Biochemist: The target is an AraC family transcriptional regulator from Actinomycetes, with this sequence: MLTYAITMRELTTQPTAVVRTEVTAEDMPGWLTIAYHAVLEYLRNYGAHPTGPPFALFRFLGDTVAVEAGFPVYREIEGDGFVEPSTLPGGPAAVTTHLGRYEDLEAAYRAVREWVAAHGYQSAGPQWEVYYTDPTAEANPERWRTDVVLPCRPAGGRE

The starting minibinder is: MSRFYGNPDISEQKALAVSLAYAFLETGFQDKEEREKLIRSGLKPSKKNEELAERFLELIKRQ

Here is the predicted structure of the unmutated complex.
């Protein structure tokens, strides 16, 4: 049974180094591999280091997904045309920690979306995942940690 | 969205991509041939993944 504790947090805007693409779900994992490799090689040559775990930000477009993947950094990078500067947005966000296999992440997002709607909020931007666990370093998949983040704003923001 | 998250094959491949990100951190990219082996070994066999790997490996050779 998957149970999620959702916390509303006020995030600080986070500089990132990323690669962006639009791919099918089938091709997405291969692009993540390429993206993380390119970002890490860029950062090493740039003289910078990631300041946190790998992350991926998704926007679902029907048959495809727009993917922004990479690493948080201390300050804005210059980029090289393939690796680009970006940010993860600051402001209110619903956050939960998922323990388990990635195929079960849909339940985490469902819980977050339901919580957001039940508490008078609505989605304010694309969701992202932060992968705290190296799957090859943790043999028990039920201990794999992924944080799920959904930026939000008060619902019904008219008048 | 459920097709994206509910597919065990895609999820397994994503876990491999995350594992390779951590391996890239650890190796420091000291040997181009090792990087190529890690990239290729991390992708499941498919026409698209092989094409993506080849295109990416050509891009990193530019630098």
């Amino acid at each position: 049974m998957l149970t999620y504790a959702i916390t509303m947090r006020e995030l600080t805007t986070q500089p990132t180094a990323v690669v962006r693409t639009e791919v099918t779900a089938e091709d997405m994992p291969g692009w993540l591999t390429i993206a993380y490799h390119a970002v890490l090689e860029y950062l090493r040559n740039y003289g910078a280091h990631p300041t946190g775990p790998p992350f991926a930000l998704f926007r679902f477009l029907g048959d495809t997904v727009a993917v922004e993947a990479g690493f948080p950094v201390y300050r804005e990078i210059e980029g090289d045309g393939f690796v680009e500067p970006s940010t993860l947005p600051g402001g209110p966000a619903a956050v939960t920690t998922h323990l388990g296999r990635y195929e079960d992440l849909e339940a985490a997002y469902r819980a977050v979306r339901e919580w957001v709607a039940a508490h008078g909020y609505q989605s304010a931007g694309p969701q992202w995942e932060v992968y705290y666990t190296d799957p090859t370093a943790e043999a028990n998949p039920e201990r794999w940690r992924t944080d799920v983040v959904l930026p939000c704003r008060p619902a019904g923001g008219r008048e | 969205m459920s097709r994206f998250y509910g597919n065990p094959d895609i999820s397994e491949q994503k876990a491999l991509a995350v594992s390779l990100a951590y391996a890239f951190l650890e190796t420091g990219f000291q040997d181009k041939e090792e990087r190529e082996k890690l990239i290729r070994s991390g992708l499941k066999p498919s026409k698209k993944n092989e094409e993506l790997a080849e295109r990416f490996l050509e891009l990193i050779k530019r630098q």

Structural biologist: All the complexes are computed models, so structures and binding outcomes alike are predictions rather than measurements.

Biochemist: What do F4M, V18L and L43F do to the binder?

Structural biologist: Predicted binding is essentially unchanged, so the start remains the running best. Binder Met4 keeps the phenylalanine's partners, and Leu18 reaches further than valine, to target Tyr36 and Pro54. Binder Phe43, however, loses leucine's contact with target Gly30. Gains and losses may cancel.

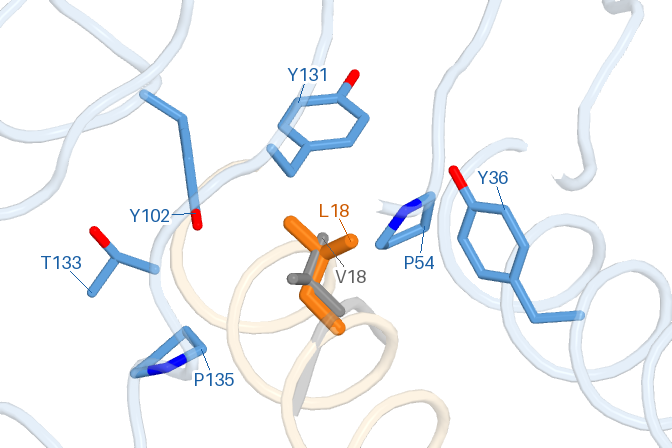
V18L, with the old side chain gray, the new one orange, and target residues including Tyr36, Pro54 and Tyr102 blue. Throughout, dashed lines are the polar contacts of just the one model drawn; the text follows the consensus of the predictions, so the two can differ.

Biochemist: What about A21V with F56Y?

Structural biologist: The pair is predicted to be neutral and is not kept. Binder Val21 adds target Pro54 and Phe71, while Tyr56 hydrogen-bonds to target His37. Binder Ala17 and Leu25 lose target Leu32 and Pro50 respectively, perhaps offsetting those gains.

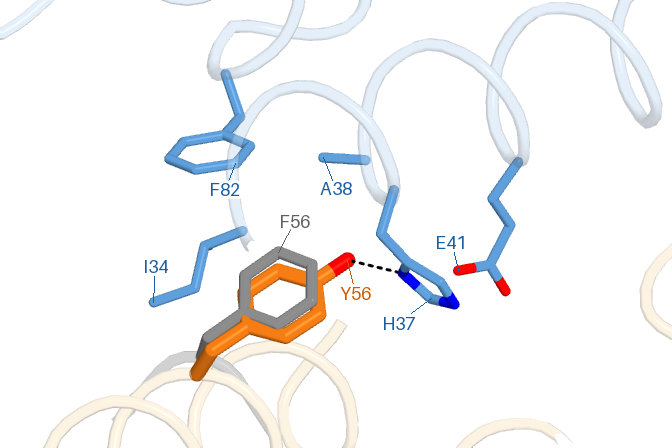
F56Y beside target Ile34, His37, Ala38 and Phe82.

Biochemist: And F56Y with I39L?

Structural biologist: Predicted binding is improved, making this the running best. In binder helix 3, Leu39 touches target Thr33 and Ile34 as well as His37. In helix 4, Tyr56 keeps the ring contacts and hydrogen-bonds to target His37 and the Ala38 backbone. Both plausibly fit this target helix better, though neither substitution is tested alone.

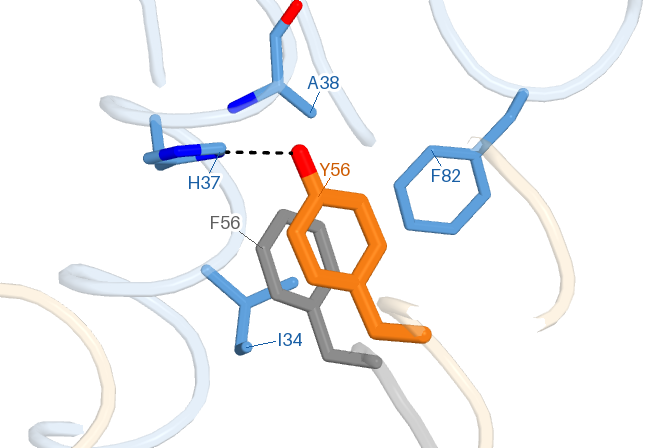
F56Y among target Ile34, His37, Ala38 and Phe82.

Biochemist: How does the candidate with A21N, R35W and L52V fare?

Structural biologist: It is predicted to be very harmful. No reliable bound arrangement emerges, so explanations are tentative. Binder Asn21 would put a polar group against target Tyr36 and Pro54, Trp35 cannot keep arginine's salt bridge to target Glu41, and Val52 offers less reach toward target Trp31 and Ile34.

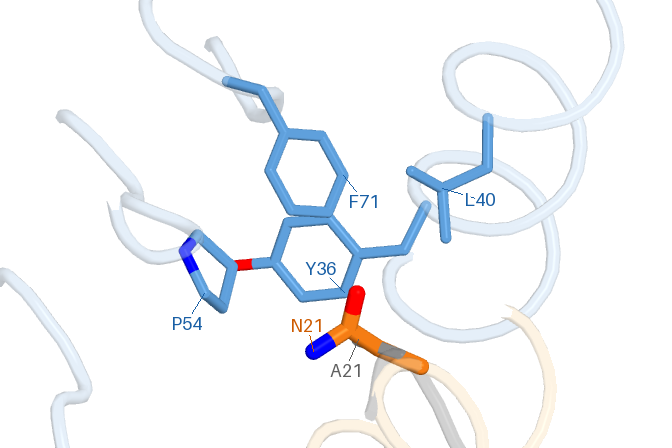
A21N with target Tyr36, Leu40, Pro54 and Phe71.

Biochemist: What happens with F24L, K32F and I60A?

Structural biologist: The modelled interaction gets stronger, and all three join the running best. Binder Leu24 keeps target His37 and gains Leu40, giving up a backbone hydrogen bond to Arg44. Nearby, binder Leu20 now meets target Thr33 and His37. Binder positions 32 and 60 go from marginal contact to nothing steady. Better seating of helix 2 is plausible, but the credit cannot be divided.

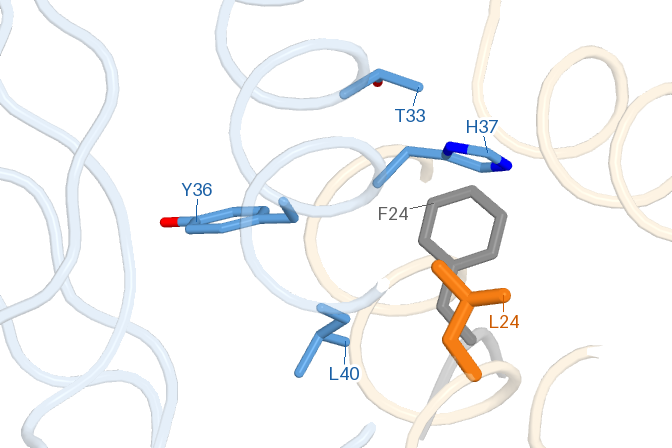
F24L near target Thr33, Tyr36, His37 and Leu40.

Biochemist: What do P8K and Q63R do?

Structural biologist: Predicted binding is greatly reduced. Binder position 8 still only grazes target Glu103, while Arg63 forms salt bridges with target Glu41 and Asp80. Binder Leu20 and Ala21 lose target His37 and Pro54 respectively, so charge pairs at the terminus may not repay disturbed central packing.

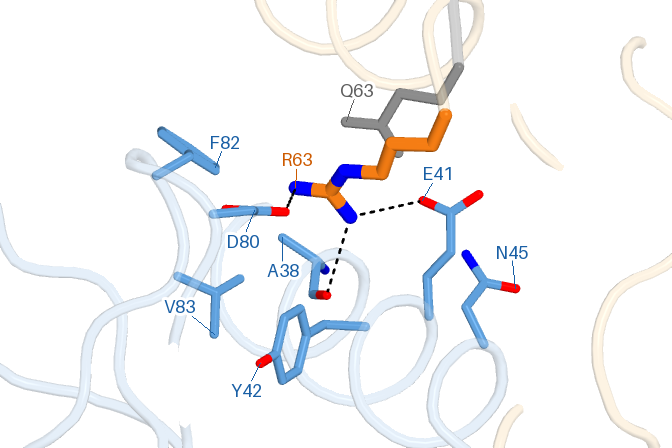
Q63R near target Glu41, Asp80 and Phe82.

Biochemist: And K14R with V18I?

Structural biologist: This candidate is predicted to bind much more weakly. Binder Arg14 preserves the salt bridge to target Glu129 but loses Leu32, while binder Ile18 keeps valine's partners. Both larger side chains adjoin target Tyr102 and Tyr131, where space may be limited.

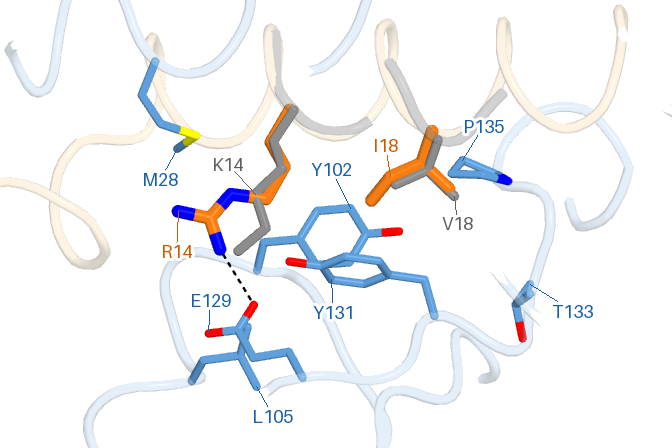
K14R and V18I with target Tyr102, Glu129, Tyr131 and Pro135.

Biochemist: What comes of E26R and G42P?

Structural biologist: They are predicted to be strongly deleterious. Binder Arg26 turns a like-charge encounter with target Asp134 into a salt bridge, but Pro42 loses glycine's backbone hydrogen bond to target Thr33. Proline may also distort binder helix 3, masking any benefit from the charge reversal.

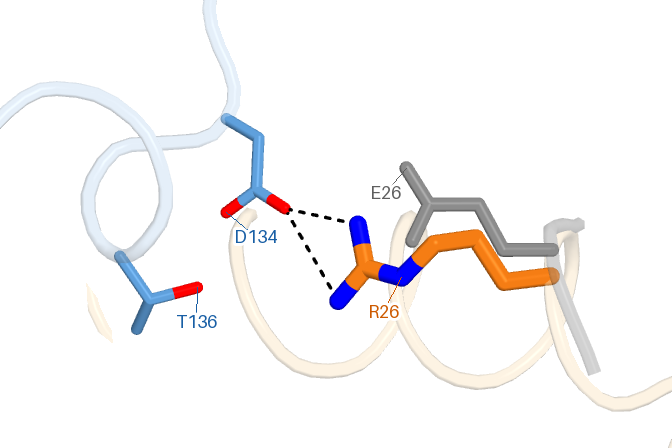
E26R beside target Asp134 and Thr136.

Biochemist: How about L25E with Y56F?

Structural biologist: The modelled interaction gets far weaker. Binder Glu25 retains target Leu40 but loses Pro50 and Phe71, a nonpolar patch that probably disfavors charge. Binder Phe56 loses tyrosine's hydrogen bonds and touches only target His37.

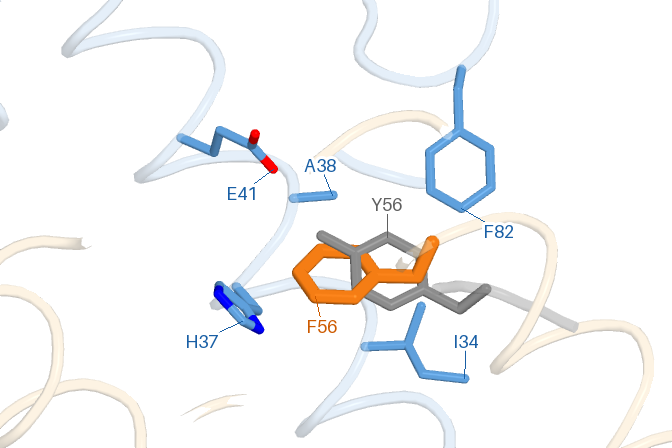
Y56F with target Ile34, His37, Ala38 and Phe82.

Biochemist: What about K14R, G42A and L59Y?

Structural biologist: Predicted binding is sharply reduced. Binder Arg14 trades target Leu32 for Met28 and Pro29, and binder Ala42 loses the backbone bond to target Thr33. Binder Tyr59 reaches target Ala38, Asp80 and Phe82, where leucine had no steady partner, apparently without compensating.

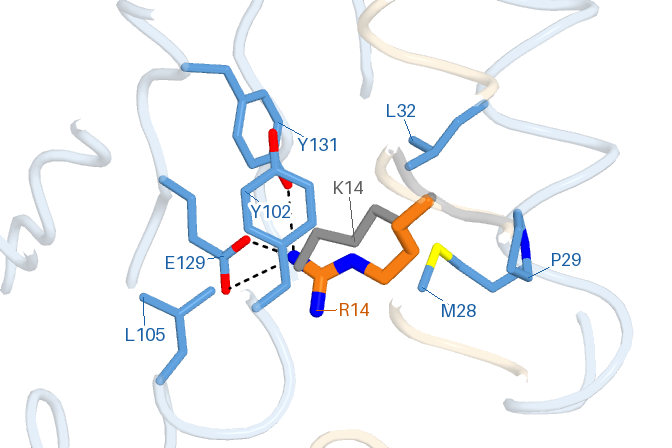
K14R among target Met28, Pro29, Leu32 and Glu129.

Biochemist: And G42A, L43M and Q63R?

Structural biologist: This combination is predicted to be harmful. Binder Ala42 keeps the bond to target Thr33 here, Met43 adds target Ile34, and Arg63 pairs with target Asp80. Binder Ser19 loses its bond to the target Thr136 backbone, but the contacts do not clearly explain the result.

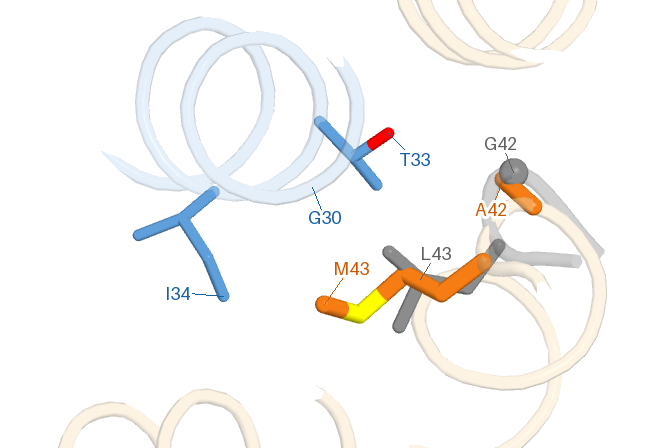
L43M and G42A beside target Gly30, Thr33 and Ile34.

Biochemist: What follows from S11N and K48F?

Structural biologist: The candidate is predicted to bind far more weakly. Binder Asn11 loses serine's hydrogen bond to the target Glu103 backbone. Binder Phe48 rests against target Val23, Asp27 and Trp31 but forfeits the salt bridge to Asp27. Added nonpolar contact seems a poor exchange for these polar links.

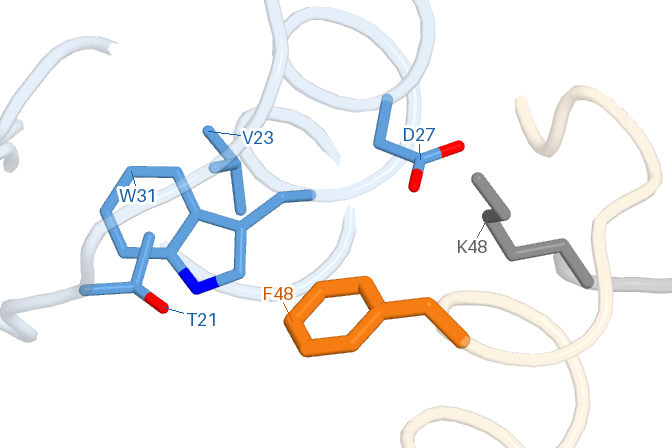
K48F near target Val23, Asp27 and Trp31, with the old binder overlaid on the new pose.

Biochemist: How do Y5F and L24Y fare?

Structural biologist: Together they are predicted to be very harmful. Without its hydroxyl, binder Phe5 loses hydrogen bonds to target Gln127 and Glu129, along with contact with Leu105 and Glu106. Binder Tyr24 keeps leucine's partners and hydrogen-bonds to target His37, which may not make up for a loosened helix 1.

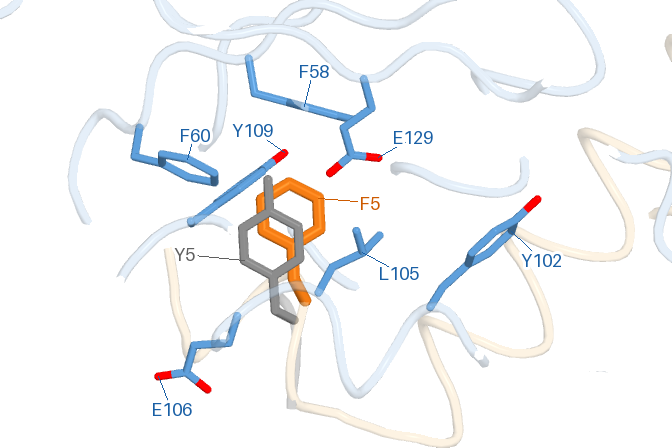
Y5F among target Phe60, Leu105, Tyr109 and Glu129.

Biochemist: What about K14R, L24F and L59Y?

Structural biologist: The modelled interaction becomes much weaker. Binder Phe24 regains the backbone bond to target Arg44 but loses Leu40, while binder Tyr59 gains target Asp80 and Phe82. Binder Arg14 keeps target Leu32 and Glu129 here, so losing Leu32 cannot explain every arginine result. Lost links from binder Gly42 and Lys48 to target Thr33 and Asp27 may contribute.

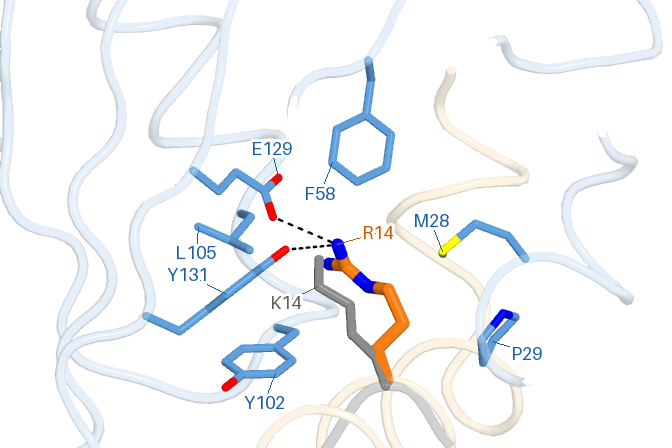
K14R near target Met28, Tyr102, Glu129 and Tyr131.

Biochemist: And K14Y with A21L?

Structural biologist: They are predicted to be severely deleterious, and the binder cannot be placed with confidence. Binder Tyr14 lacks the charge that paired with target Glu129, and Leu21 may crowd target Tyr36 and Pro54, though both ideas are inferences from the earlier contacts.

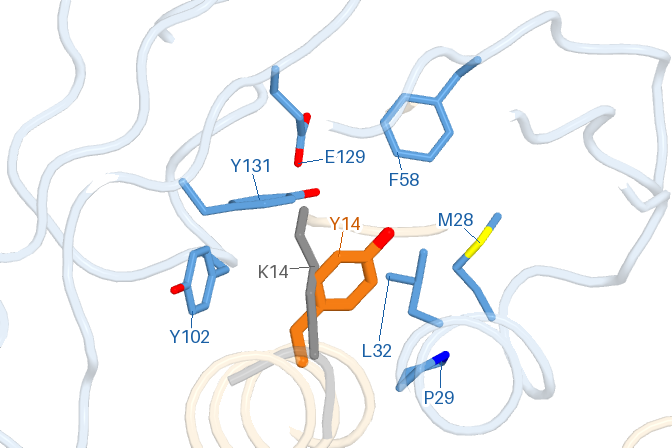
K14Y with target Leu32, Tyr102, Glu129 and Tyr131.

Biochemist: What do Q13L, K14R and L25A give?

Structural biologist: Predicted binding is reduced by a wide margin. Binder Leu13 touches target Pro29 as glutamine did, and Arg14 keeps its salt bridge while shifting from target Leu32 toward Met28 and Pro29. Binder Ala25 no longer reaches target Pro50 or Phe71, probably leaving that patch underfilled.

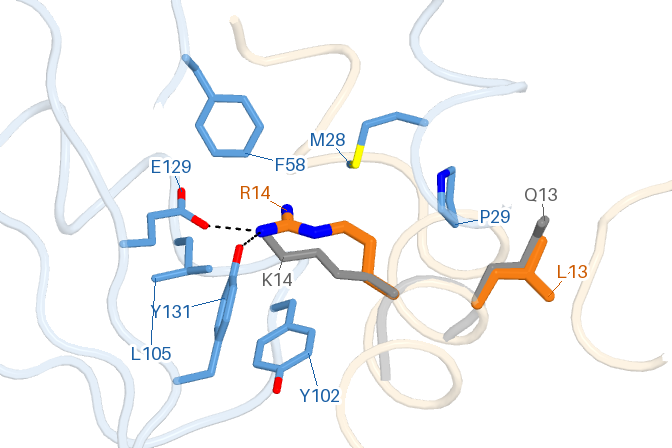
K14R and Q13L beside target Met28, Pro29 and Glu129.

Biochemist: How about A17S with Y22H?

Structural biologist: This candidate is predicted to bind much more weakly, and its pose shifts. Binder Ser17 adds hydrogen bonds to target Thr33 and the Pro29 backbone. Binder His22, shorter than tyrosine, keeps the bond to the target Tyr131 backbone but loses that to Tyr132. Binder Leu20 also leaves target Thr33 and His37, suggesting helix 2 sits less well.

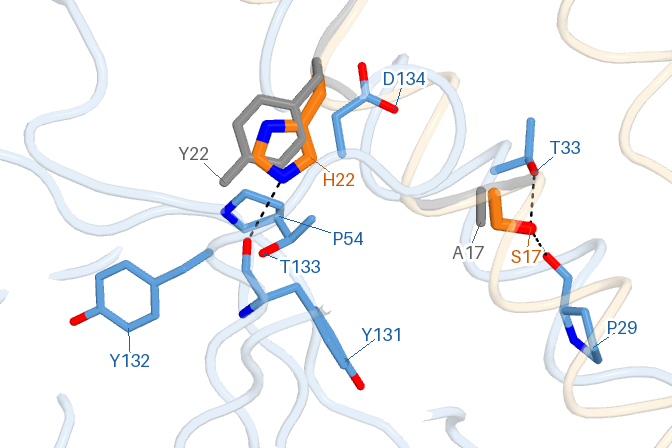
Y22H and A17S with target Pro29, Thr33, Tyr131 and Tyr132.

Biochemist: Which design is best overall?

Structural biologist: The one carrying F24L, K32F, I39L, F56Y and I60A, which is predicted to bind far more tightly than the start and has a confidently modelled interface: MSRFYGNPDISEQKALAVSLAYALLETGFQDFEEREKLLRSGLKPSKKNEELAERYLELAKRQ

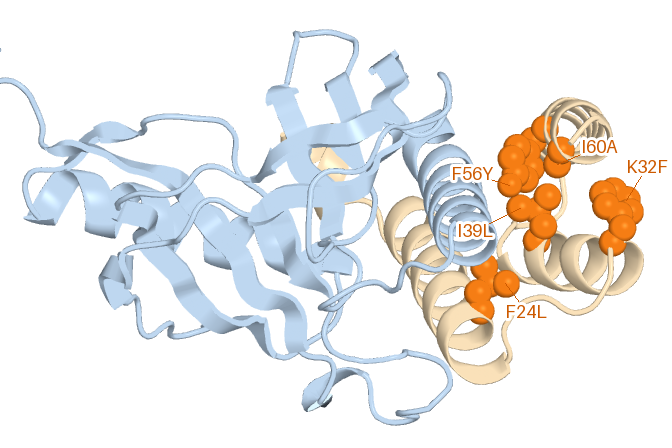
The final complex, with the target pale blue, the binder pale orange and substituted side chains as orange spheres.

Biochemist: What does this target want from a binder?

Structural biologist: The predictions favor a closely fitted helix 2, although grouped substitutions leave individual preferences uncertain. Its polar anchors are binder Ser11 at the target Glu103 backbone, Lys14 at target Glu129, Ser19 at target Thr136, and Tyr22 at the target Tyr131 and Tyr132 backbone. Among them, compact binder Ala17, Val18 and Ala21 fit well, while leucines at 20, 24 and 25 cover the target surface around His37, Leu40 and Phe71.

On the flanks, the models favor binder tyrosines at 5 and 56, which combine ring packing with hydrogen bonds, leucines at 39 and 52 against target Ile34, glycine at 42, and lysine at 48 opposite target Asp27.

They disfavor candidates that replace binder Lys14, even with arginine, shrink or charge Leu25, remove those tyrosine hydroxyls, or put proline at 42. Extra peripheral contacts are not expected to help when they come at the cost of the central fit.